Mutating an antibody Fv against a DUF167 domain protein

An arginine on a strand of the target offers a binder both a positive charge to pair with and a long side chain to lie against. Around it are a serine-bearing loop, a helix with an aspartate next to a valine, and a proline-rich stretch. The target is a DUF167 domain-containing protein from an unclassified Minwuia, and the binder is an antibody Fv. Every structure and outcome here comes from a structure prediction model, with no binding measured.

Target sequence: MLLHLHVSPGASRSRVEDWRTDPDGTQRLRVRVAAPPEKGKANRAVIRLLADVLNVAPRDIEVVRGEISRAKTVQIAGAEAELRRLLPPQPPSGAQ

Starting design: VH: DVQLQESGPSLVKPSQTLSLTCSVTGDSVSSGQWSWIRKFPGNRLEYMGYVQEDGEAYYNPSLKSRISITRDTSKNQYYLDLNSVTTEDTATYYCANENPAYWGQGTLVTVSA VL: DIVLTQSPATLSVTPGNSVSLSCRASQSVGVNLHWYQQKSHESPRLLIKYVVNLFSGIPSRFSGSGSGTDFTLSINSVETEDFGMYFCQQSYGDISTFGGGTKLEIK

Co-folded model of the target and the binder:
Amino acid sequence: MLLHLHVSPGASRSRVEDWRTDPDGTQRLRVRVAAPPEKGKANRAVIRLLADVLNVAPRDIEVVRGEISRAKTVQIAGAEAELRRLLPPQPPSGAQ
Amino acid sequence: DVQLQESGPSLVKPSQTLSLTCSVTGDSVSSGQWSWIRKFPGNRLEYMGYVQEDGEAYYNPSLKSRISITRDTSKNQYYLDLNSVTTEDTATYYCANENPAYWGQGTLVTVSA
Amino acid sequence: DIVLTQSPATLSVTPGNSVSLSCRASQSVGVNLHWYQQKSHESPRLLIKYVVNLFSGIPSRFSGSGSGTDFTLSINSVETEDFGMYFCQQSYGDISTFGGGTKLEIK
Repeated sequence: MLLHLHVSPGASRSRVEDWRTDPDGTQRLRVRVAAPPEKGKANRAVIRLLADVLNVAPRDIEVVRGEISRAKTVQIAGAEAELRRLLPPQPPSGAQ
Repeated sequence: DVQLQESGPSLVKPSQTLSLTCSVTGDSVSSGQWSWIRKFPGNRLEYMGYVQEDGEAYYNPSLKSRISITRDTSKNQYYLDLNSVTTEDTATYYCANENPAYWGQGTLVTVSA
Repeated sequence: DIVLTQSPATLSVTPGNSVSLSCRASQSVGVNLHWYQQKSHESPRLLIKYVVNLFSGIPSRFSGSGSGTDFTLSINSVETEDFGMYFCQQSYGDISTFGGGTKLEIK
């Protein structure tokens, strides 16, 4: 499954927030991580948070886009329907 | 595999500082978040604060000027200091990891003249 | 502070029956809501993380549901070892808070 994120590093606490829609129509799940903005640390904290939320191993999650960006995309191994059930409800997009 | 053990006094006088130690085995206090939580008489739980991976501590605003959470990574321990205690600070004190999945056994601290 | 209100305060049940425990947040916490059990003279035990995820070793008769502000812990076919206190906890705020608890006791 591909999951689009907006990541805020340097938070006091890691947490999952709500969905937001970028100006280009991309829906991103907002997350905050208790890690410094250094990219390796922030990405590790994102993987750890999502592994807990999605009940998967950290190795099943890979940052595939936006390694140095707040707008990230992760690839998550597993059944998409099962994984989507564990996230906040995603608002419907226009056409799909 | 992760074990946490509280140690410190069971009785503290009002106006003194309550000092507790949490000894951790099976994980490193230099990784993740390490918390103090207390349970008052009457089963009310209060999250006191935590020290995170970079050594920064975050505190419950209700305890703000009285609380300090620190760590010693060489001993794999972290600490609670609560200043100027009153009888209202009588509680069972727990150390715990992030989220917390692992808790210490808890230690009852009584604040009494 | 994010206030978590648990109801009922006490729930009496005959073993074998099913129950639901409520946790309501004063503001949305999304999926950042967790459930603990605490029996007399024991430390709290994590049951469910992130609303629905059963922690390792927890029996499948426990389940969670909800999102945002309204959350439910369900116990299908209560067993005698299930009696005790149940707490919800939010991890959305900078500092976590706990609900006041629900006591599950034998009817």

Binder residues are marked HC for the heavy chain or LC for the light chain, and unmarked residues belong to the target. Numbering runs sequentially along each chain and follows no antibody scheme. Each trial is compared with the parent, the best design up to that point.

At the start, LC Tyr92 and LC Asp94 meet that arginine, Arg15, while HC Tyr50, HC Tyr58 and LC Asp94 gather around Ser12. LC Val31 rests against Val16 and Pro88, and LC Asn32 hydrogen-bonds to the Val16 backbone. LC Lys49, LC Tyr50 and LC Asn53 cover the helix at Asp52 and Val53.

What does LC Y92F do in CDR-L3? Predicted binding is unchanged, and the parent stays. Phenylalanine keeps the backbone hydrogen bond to Arg15, while the ring's packing shifts from Arg15 to Glu17. The tyrosine hydroxyl appears dispensable.

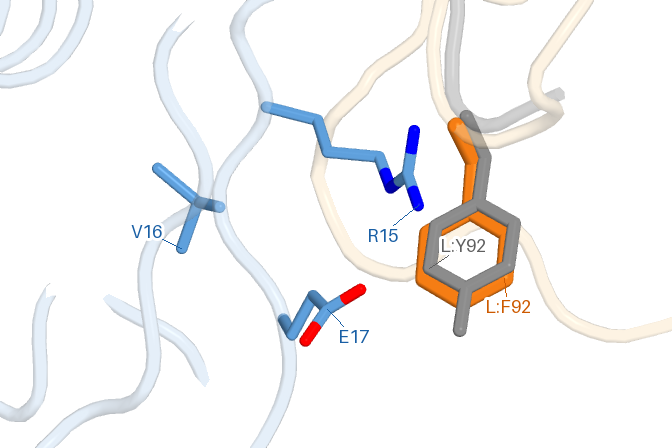
LC Y92F is shown with the old side chain in gray, the new one in orange, and target Arg15, Val16 and Glu17 in blue. The close-ups each come from a single predicted structure, whose polar contacts are dashed; the description keeps to bonds found in a majority of the models.

How does the framework mutation LC K49N fare? It is predicted to bind about as well as the parent and is not kept. The lysine forms a salt bridge with Asp52, which the shorter, neutral asparagine hardly reaches. That charge pair seems to add little, as is common for salt bridges open to water.

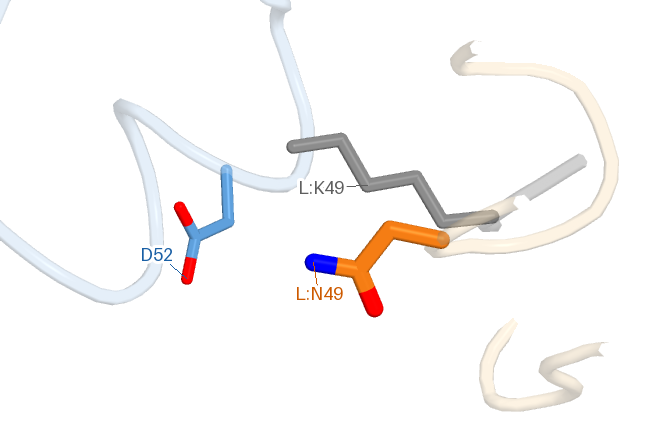
LC K49N is shown beside target Asp52.

What follows from HC S31N in CDR-H1? The predicted effect is neutral, so serine stays. Neither residue holds a lasting contact with the target. Elsewhere HC Asp54 comes to rest against Pro36, with no evident benefit.

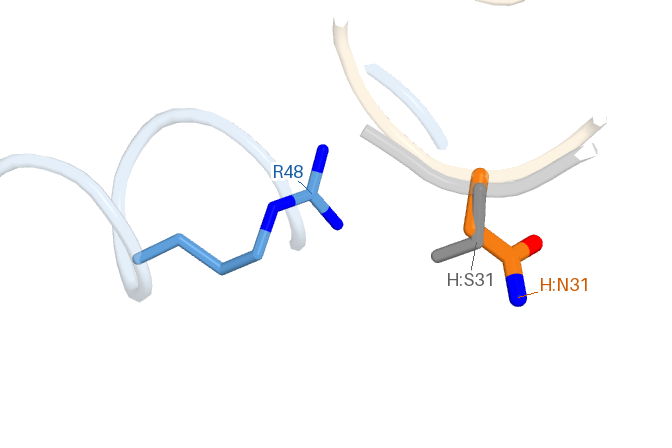
HC S31N is shown with target Arg48.

What happens with LC Y50R in CDR-L2? Predicted binding is greatly reduced, and the mutation is dropped. The tyrosine lies against Asp52 and Val53, but with arginine the model cannot place the binder reliably, leaving no new contacts to read. A flat ring probably suits this helix surface better than a flexible charged chain, even with an aspartate nearby.

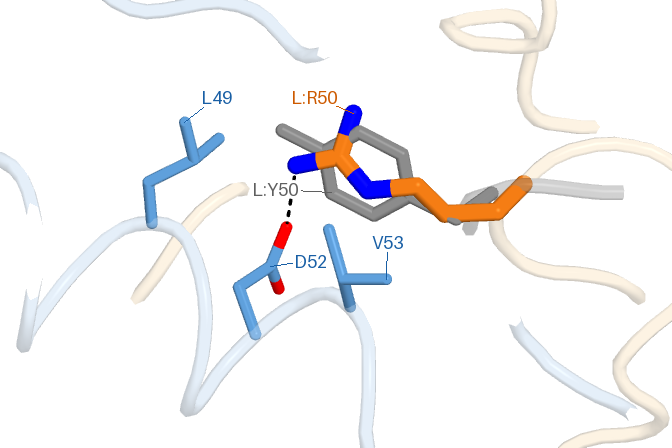
LC Y50R is shown with target Leu49, Asp52 and Val53.

Does LC F55H, further along that loop, make a difference? By the model, binding is about as likely as before. Neither ring engages the target steadily, so the added polarity has little to act on. The starting design remains the parent.

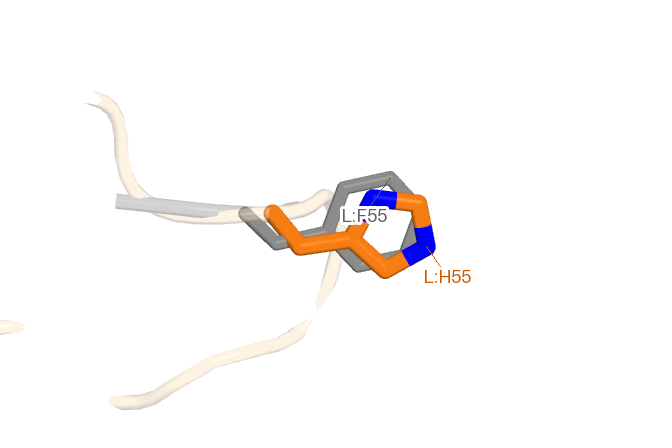
LC F55H is shown with no target residue near enough to draw.

What comes of HC Q52R in CDR-H2? Predicted binding is improved, and this variant becomes the parent. Glutamine only brushes Ala11, Ser12 and Ala34, whereas arginine hydrogen-bonds to the Ala11 backbone. Its longer reach and hydrogen-bond donors suit an exposed loop carbonyl, which plausibly explains the gain.

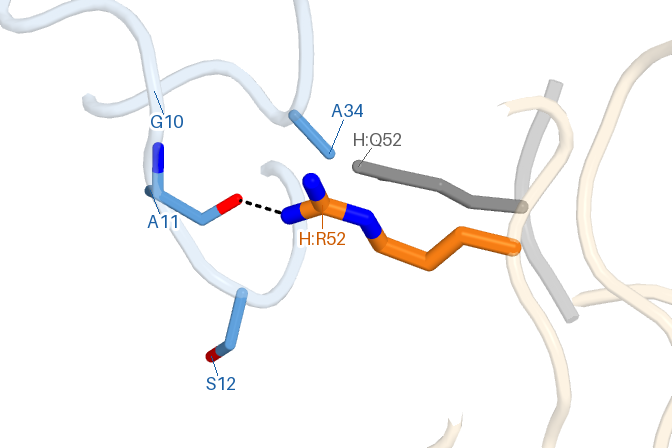
HC Q52R is shown with target Gly10, Ala11, Ser12 and Ala34.

How does arginine do in CDR-L1, as LC N32R? The variant is a far poorer predicted binder and is set aside. Asparagine hydrogen-bonds to the Val16 backbone, while the mutant yields no dependable model of the complex. A short amide fits well against a strand, and arginine may be too bulky for that space or be repelled by Arg15.

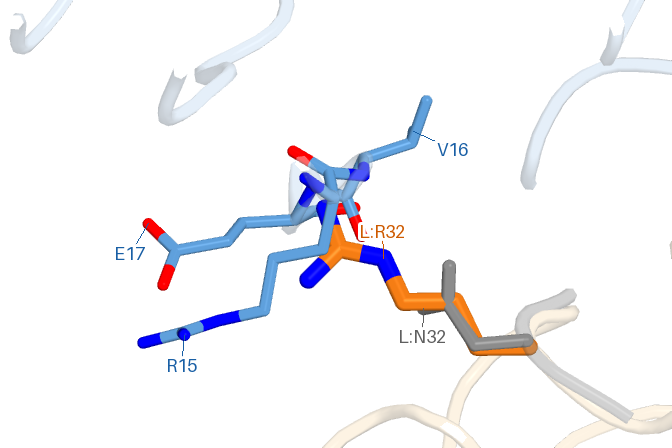
LC N32R is laid onto the parent's pose, with target Arg15, Val16 and Glu17.

What is the effect of LC Y92V? The predicted effect is negative, and tyrosine stays. Valine keeps the backbone hydrogen bond to Arg15 but no longer packs against it, and the salt bridge from LC Asp94 to Arg15 also goes. Since phenylalanine is tolerated here, the position appears to want a broad aromatic surface that a small branched side chain cannot supply.

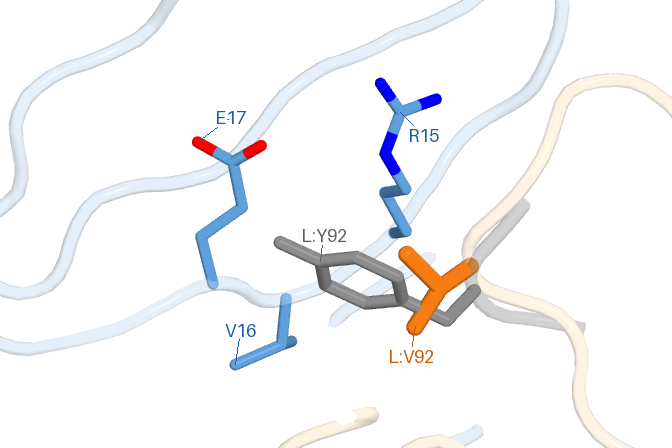
LC Y92V is shown with target Arg15, Val16 and Glu17.

Where does LC V52K in CDR-L2 lead? Predicted binding stays level, and the mutation is not carried forward. Valine grazes Leu86, while lysine reaches the Arg85 backbone with a hydrogen bond. LC Lys49 also gains a bond to the Asp52 backbone, and LC Asn53 settles against Asn55. The contacts do not explain why these additions bring no gain.

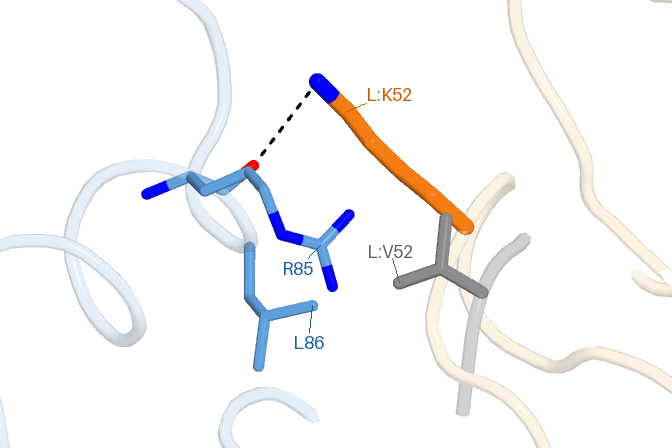
LC V52K is shown with target Arg85 and Leu86.

What about a negative charge, with LC Y50D? This variant is much less likely to bind, by the model, and is discarded. In the current parent the tyrosine hydrogen-bonds to Asp52 as well as covering Asp52 and Val53. With aspartate, the binder's placement becomes uncertain. Repulsion from Asp52 may contribute, but arginine also does badly, so the likelier shared cause is trading the ring for a charge.

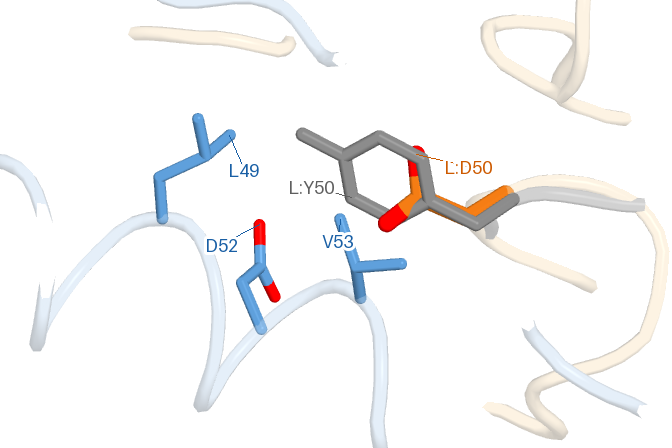
LC Y50D is laid onto the parent's pose, with target Leu49, Asp52 and Val53.

What does removing a side chain with LC S91G do in CDR-L3? Predicted binding is essentially unchanged, so serine remains. It makes only glancing contact with Arg13 and Arg15, whereas glycine forms a backbone hydrogen bond to Arg13. HC Asn99 and LC Lys49 gain hydrogen bonds to Asp52, and LC Asn53 meets Leu86. Greater loop flexibility might offset these contacts.

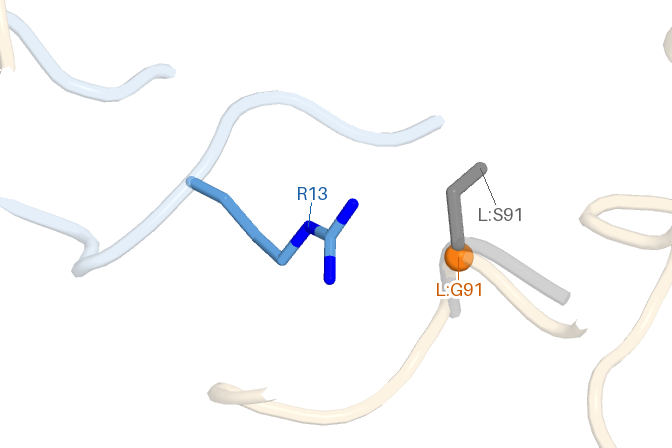
LC S91G is shown beside target Arg13.

How does HC Y58H in CDR-H2 compare? It is an equally good predicted binder, more or less, and is not adopted. Histidine leans on Ser12 as tyrosine does, suggesting that either ring serves. The salt bridge from LC Asp94 to Arg15 is lost without clear cost, so its loss alone probably does not account for the LC Y92V result.

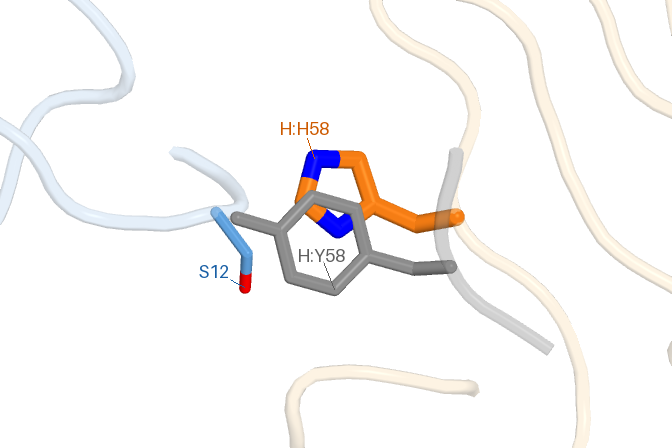
HC Y58H is shown beside target Ser12.

What does a neutral amide do, in LC Y50N? The variant is predicted to bind worse, and tyrosine is retained. Asparagine still touches Val53 but gives up both the hydrogen bond and the packing with Asp52. The loss is milder than with arginine or aspartate, which suggests that removing the ring has a cost and introducing a charge adds to it.

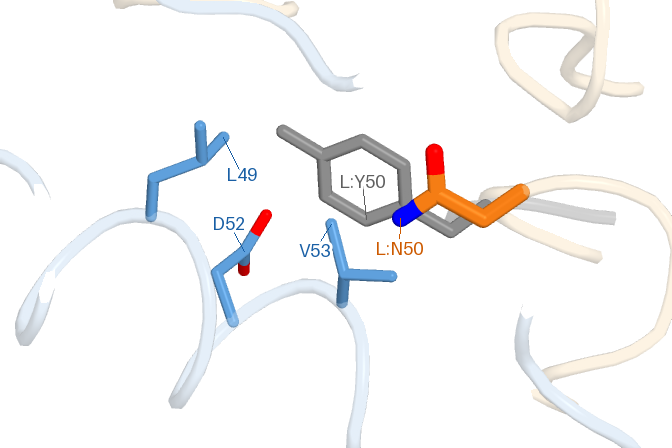
LC Y50N is shown with target Leu49, Asp52 and Val53.

Does HC P100A in CDR-H3 alter the picture? Its predicted effect is neutral, and the parent stands. Neither proline nor alanine has a stable target contact. Elsewhere HC Gln33 gains a hydrogen bond to the Ser12 backbone and HC Asn99 one to Asp52, while LC Asp94 loses its salt bridge with Arg15. These shifts may cancel, or each may matter little.

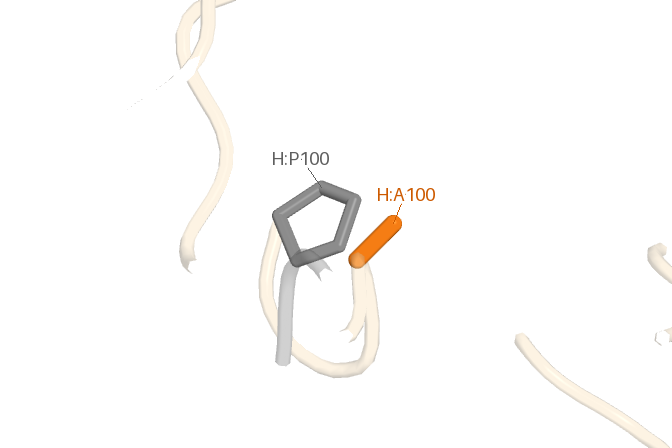
HC P100A is shown with no target residue in drawing range.

What does adding a side chain with LC G30S do in CDR-L1? Predicted binding is greatly improved, and the variant, which also carries HC Q52R, becomes the parent. Glycine has no consistent contact, but serine hydrogen-bonds to the Glu17 backbone and nestles against that residue. Nearby, LC Asn32 now packs against Arg15. The small hydroxyl side chain seems to extend the hold along the strand, and replacing glycine may also steady the loop.

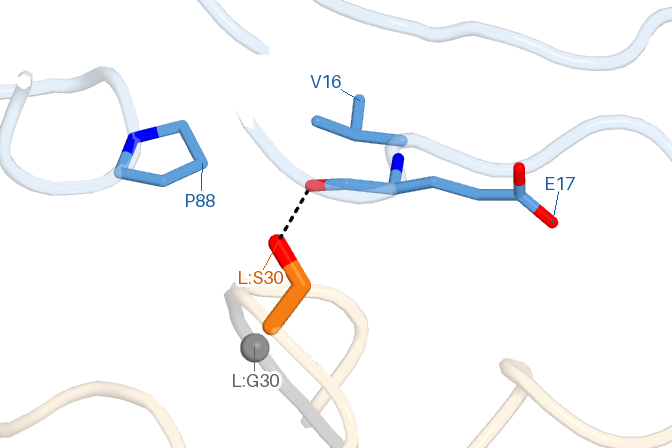
LC G30S is shown with target Val16, Glu17 and Pro88.

How does HC S30T in CDR-H1 turn out? Predicted binding is about the same, and the mutation is left behind. Threonine adds a methyl group at a position where neither residue keeps in contact with the target.

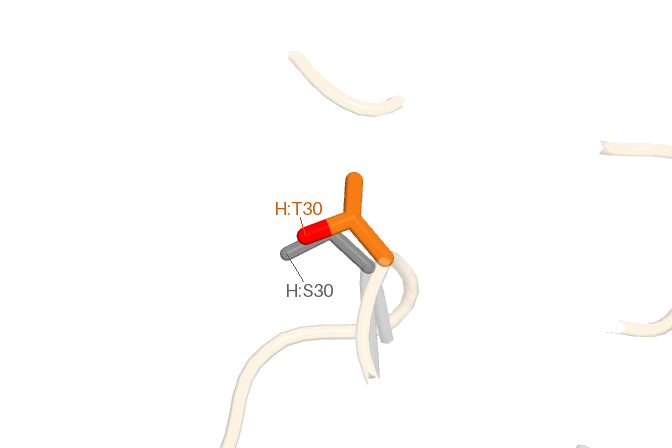
HC S30T is shown with no target residue close enough to include.

What does LC F55L bring? The variant is predicted to bind much like the parent, which stays. Leucine, like phenylalanine and histidine here, makes no persistent target contact. LC Val52 loses its packing against Leu86, apparently a minor contact.

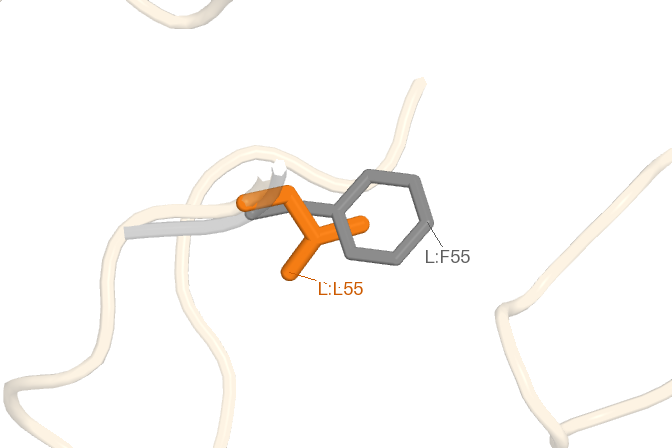
LC F55L is shown with no target residue near enough to appear.

The best design overall carries HC Q52R/LC G30S. It is a far better predicted binder than the starting design, and its interface is modelled with confidence.

Final design: VH: DVQLQESGPSLVKPSQTLSLTCSVTGDSVSSGQWSWIRKFPGNRLEYMGYVREDGEAYYNPSLKSRISITRDTSKNQYYLDLNSVTTEDTATYYCANENPAYWGQGTLVTVSA VL: DIVLTQSPATLSVTPGNSVSLSCRASQSVSVNLHWYQQKSHESPRLLIKYVVNLFSGIPSRFSGSGSGTDFTLSINSVETEDFGMYFCQQSYGDISTFGGGTKLEIK

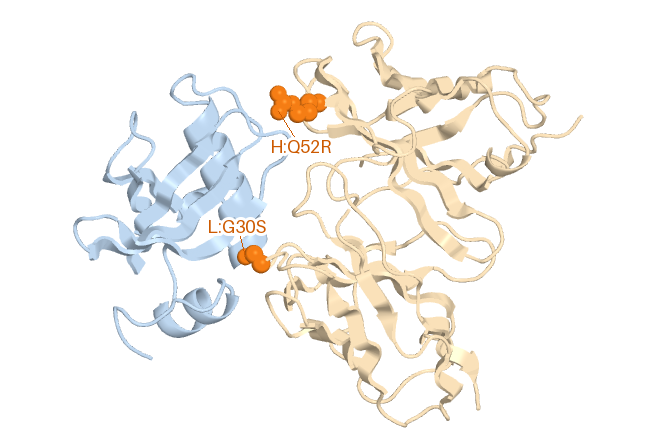
The whole final complex is shown with the target in pale blue, the binder in pale orange, and the side chains that differ from the start as orange spheres.

What, then, does this target want from a binder? The predictions favor hydrogen bonds to its backbone from Ala11 to Glu17, made by side chains sized to the gap. Long HC Arg52 reaches Ala11, while short LC Ser30 and LC Asn32 meet Glu17 and Val16. They also favor aromatic rings at two places: tyrosine at LC 50, against Asp52 and Val53 on the helix, and tyrosine or phenylalanine at LC 92, over Arg15 and Glu17.

Other contacts fill out the modelled interface, though no trial mutates the residues that make them. HC Tyr50 and LC Asp94 bond to Ser12, LC Gly93 and LC Ser96 to Arg13, and LC Asn53 to the helix backbone. LC Val31 lies against Val16 and Pro88, and LC Ser67 against Pro89.

The predictions argue against asparagine and especially either charge at LC 50, arginine at LC 32, and valine at LC 92. The salt bridges to Asp52 and Arg15 each appear expendable, and the mutations tried at HC 30, HC 31, HC 100 and LC 55 change little. Extra contacts do not always raise predicted binding, but both gains here come from keeping the rings in place and adding a side-chain hydrogen bond to the backbone on either side of Arg15.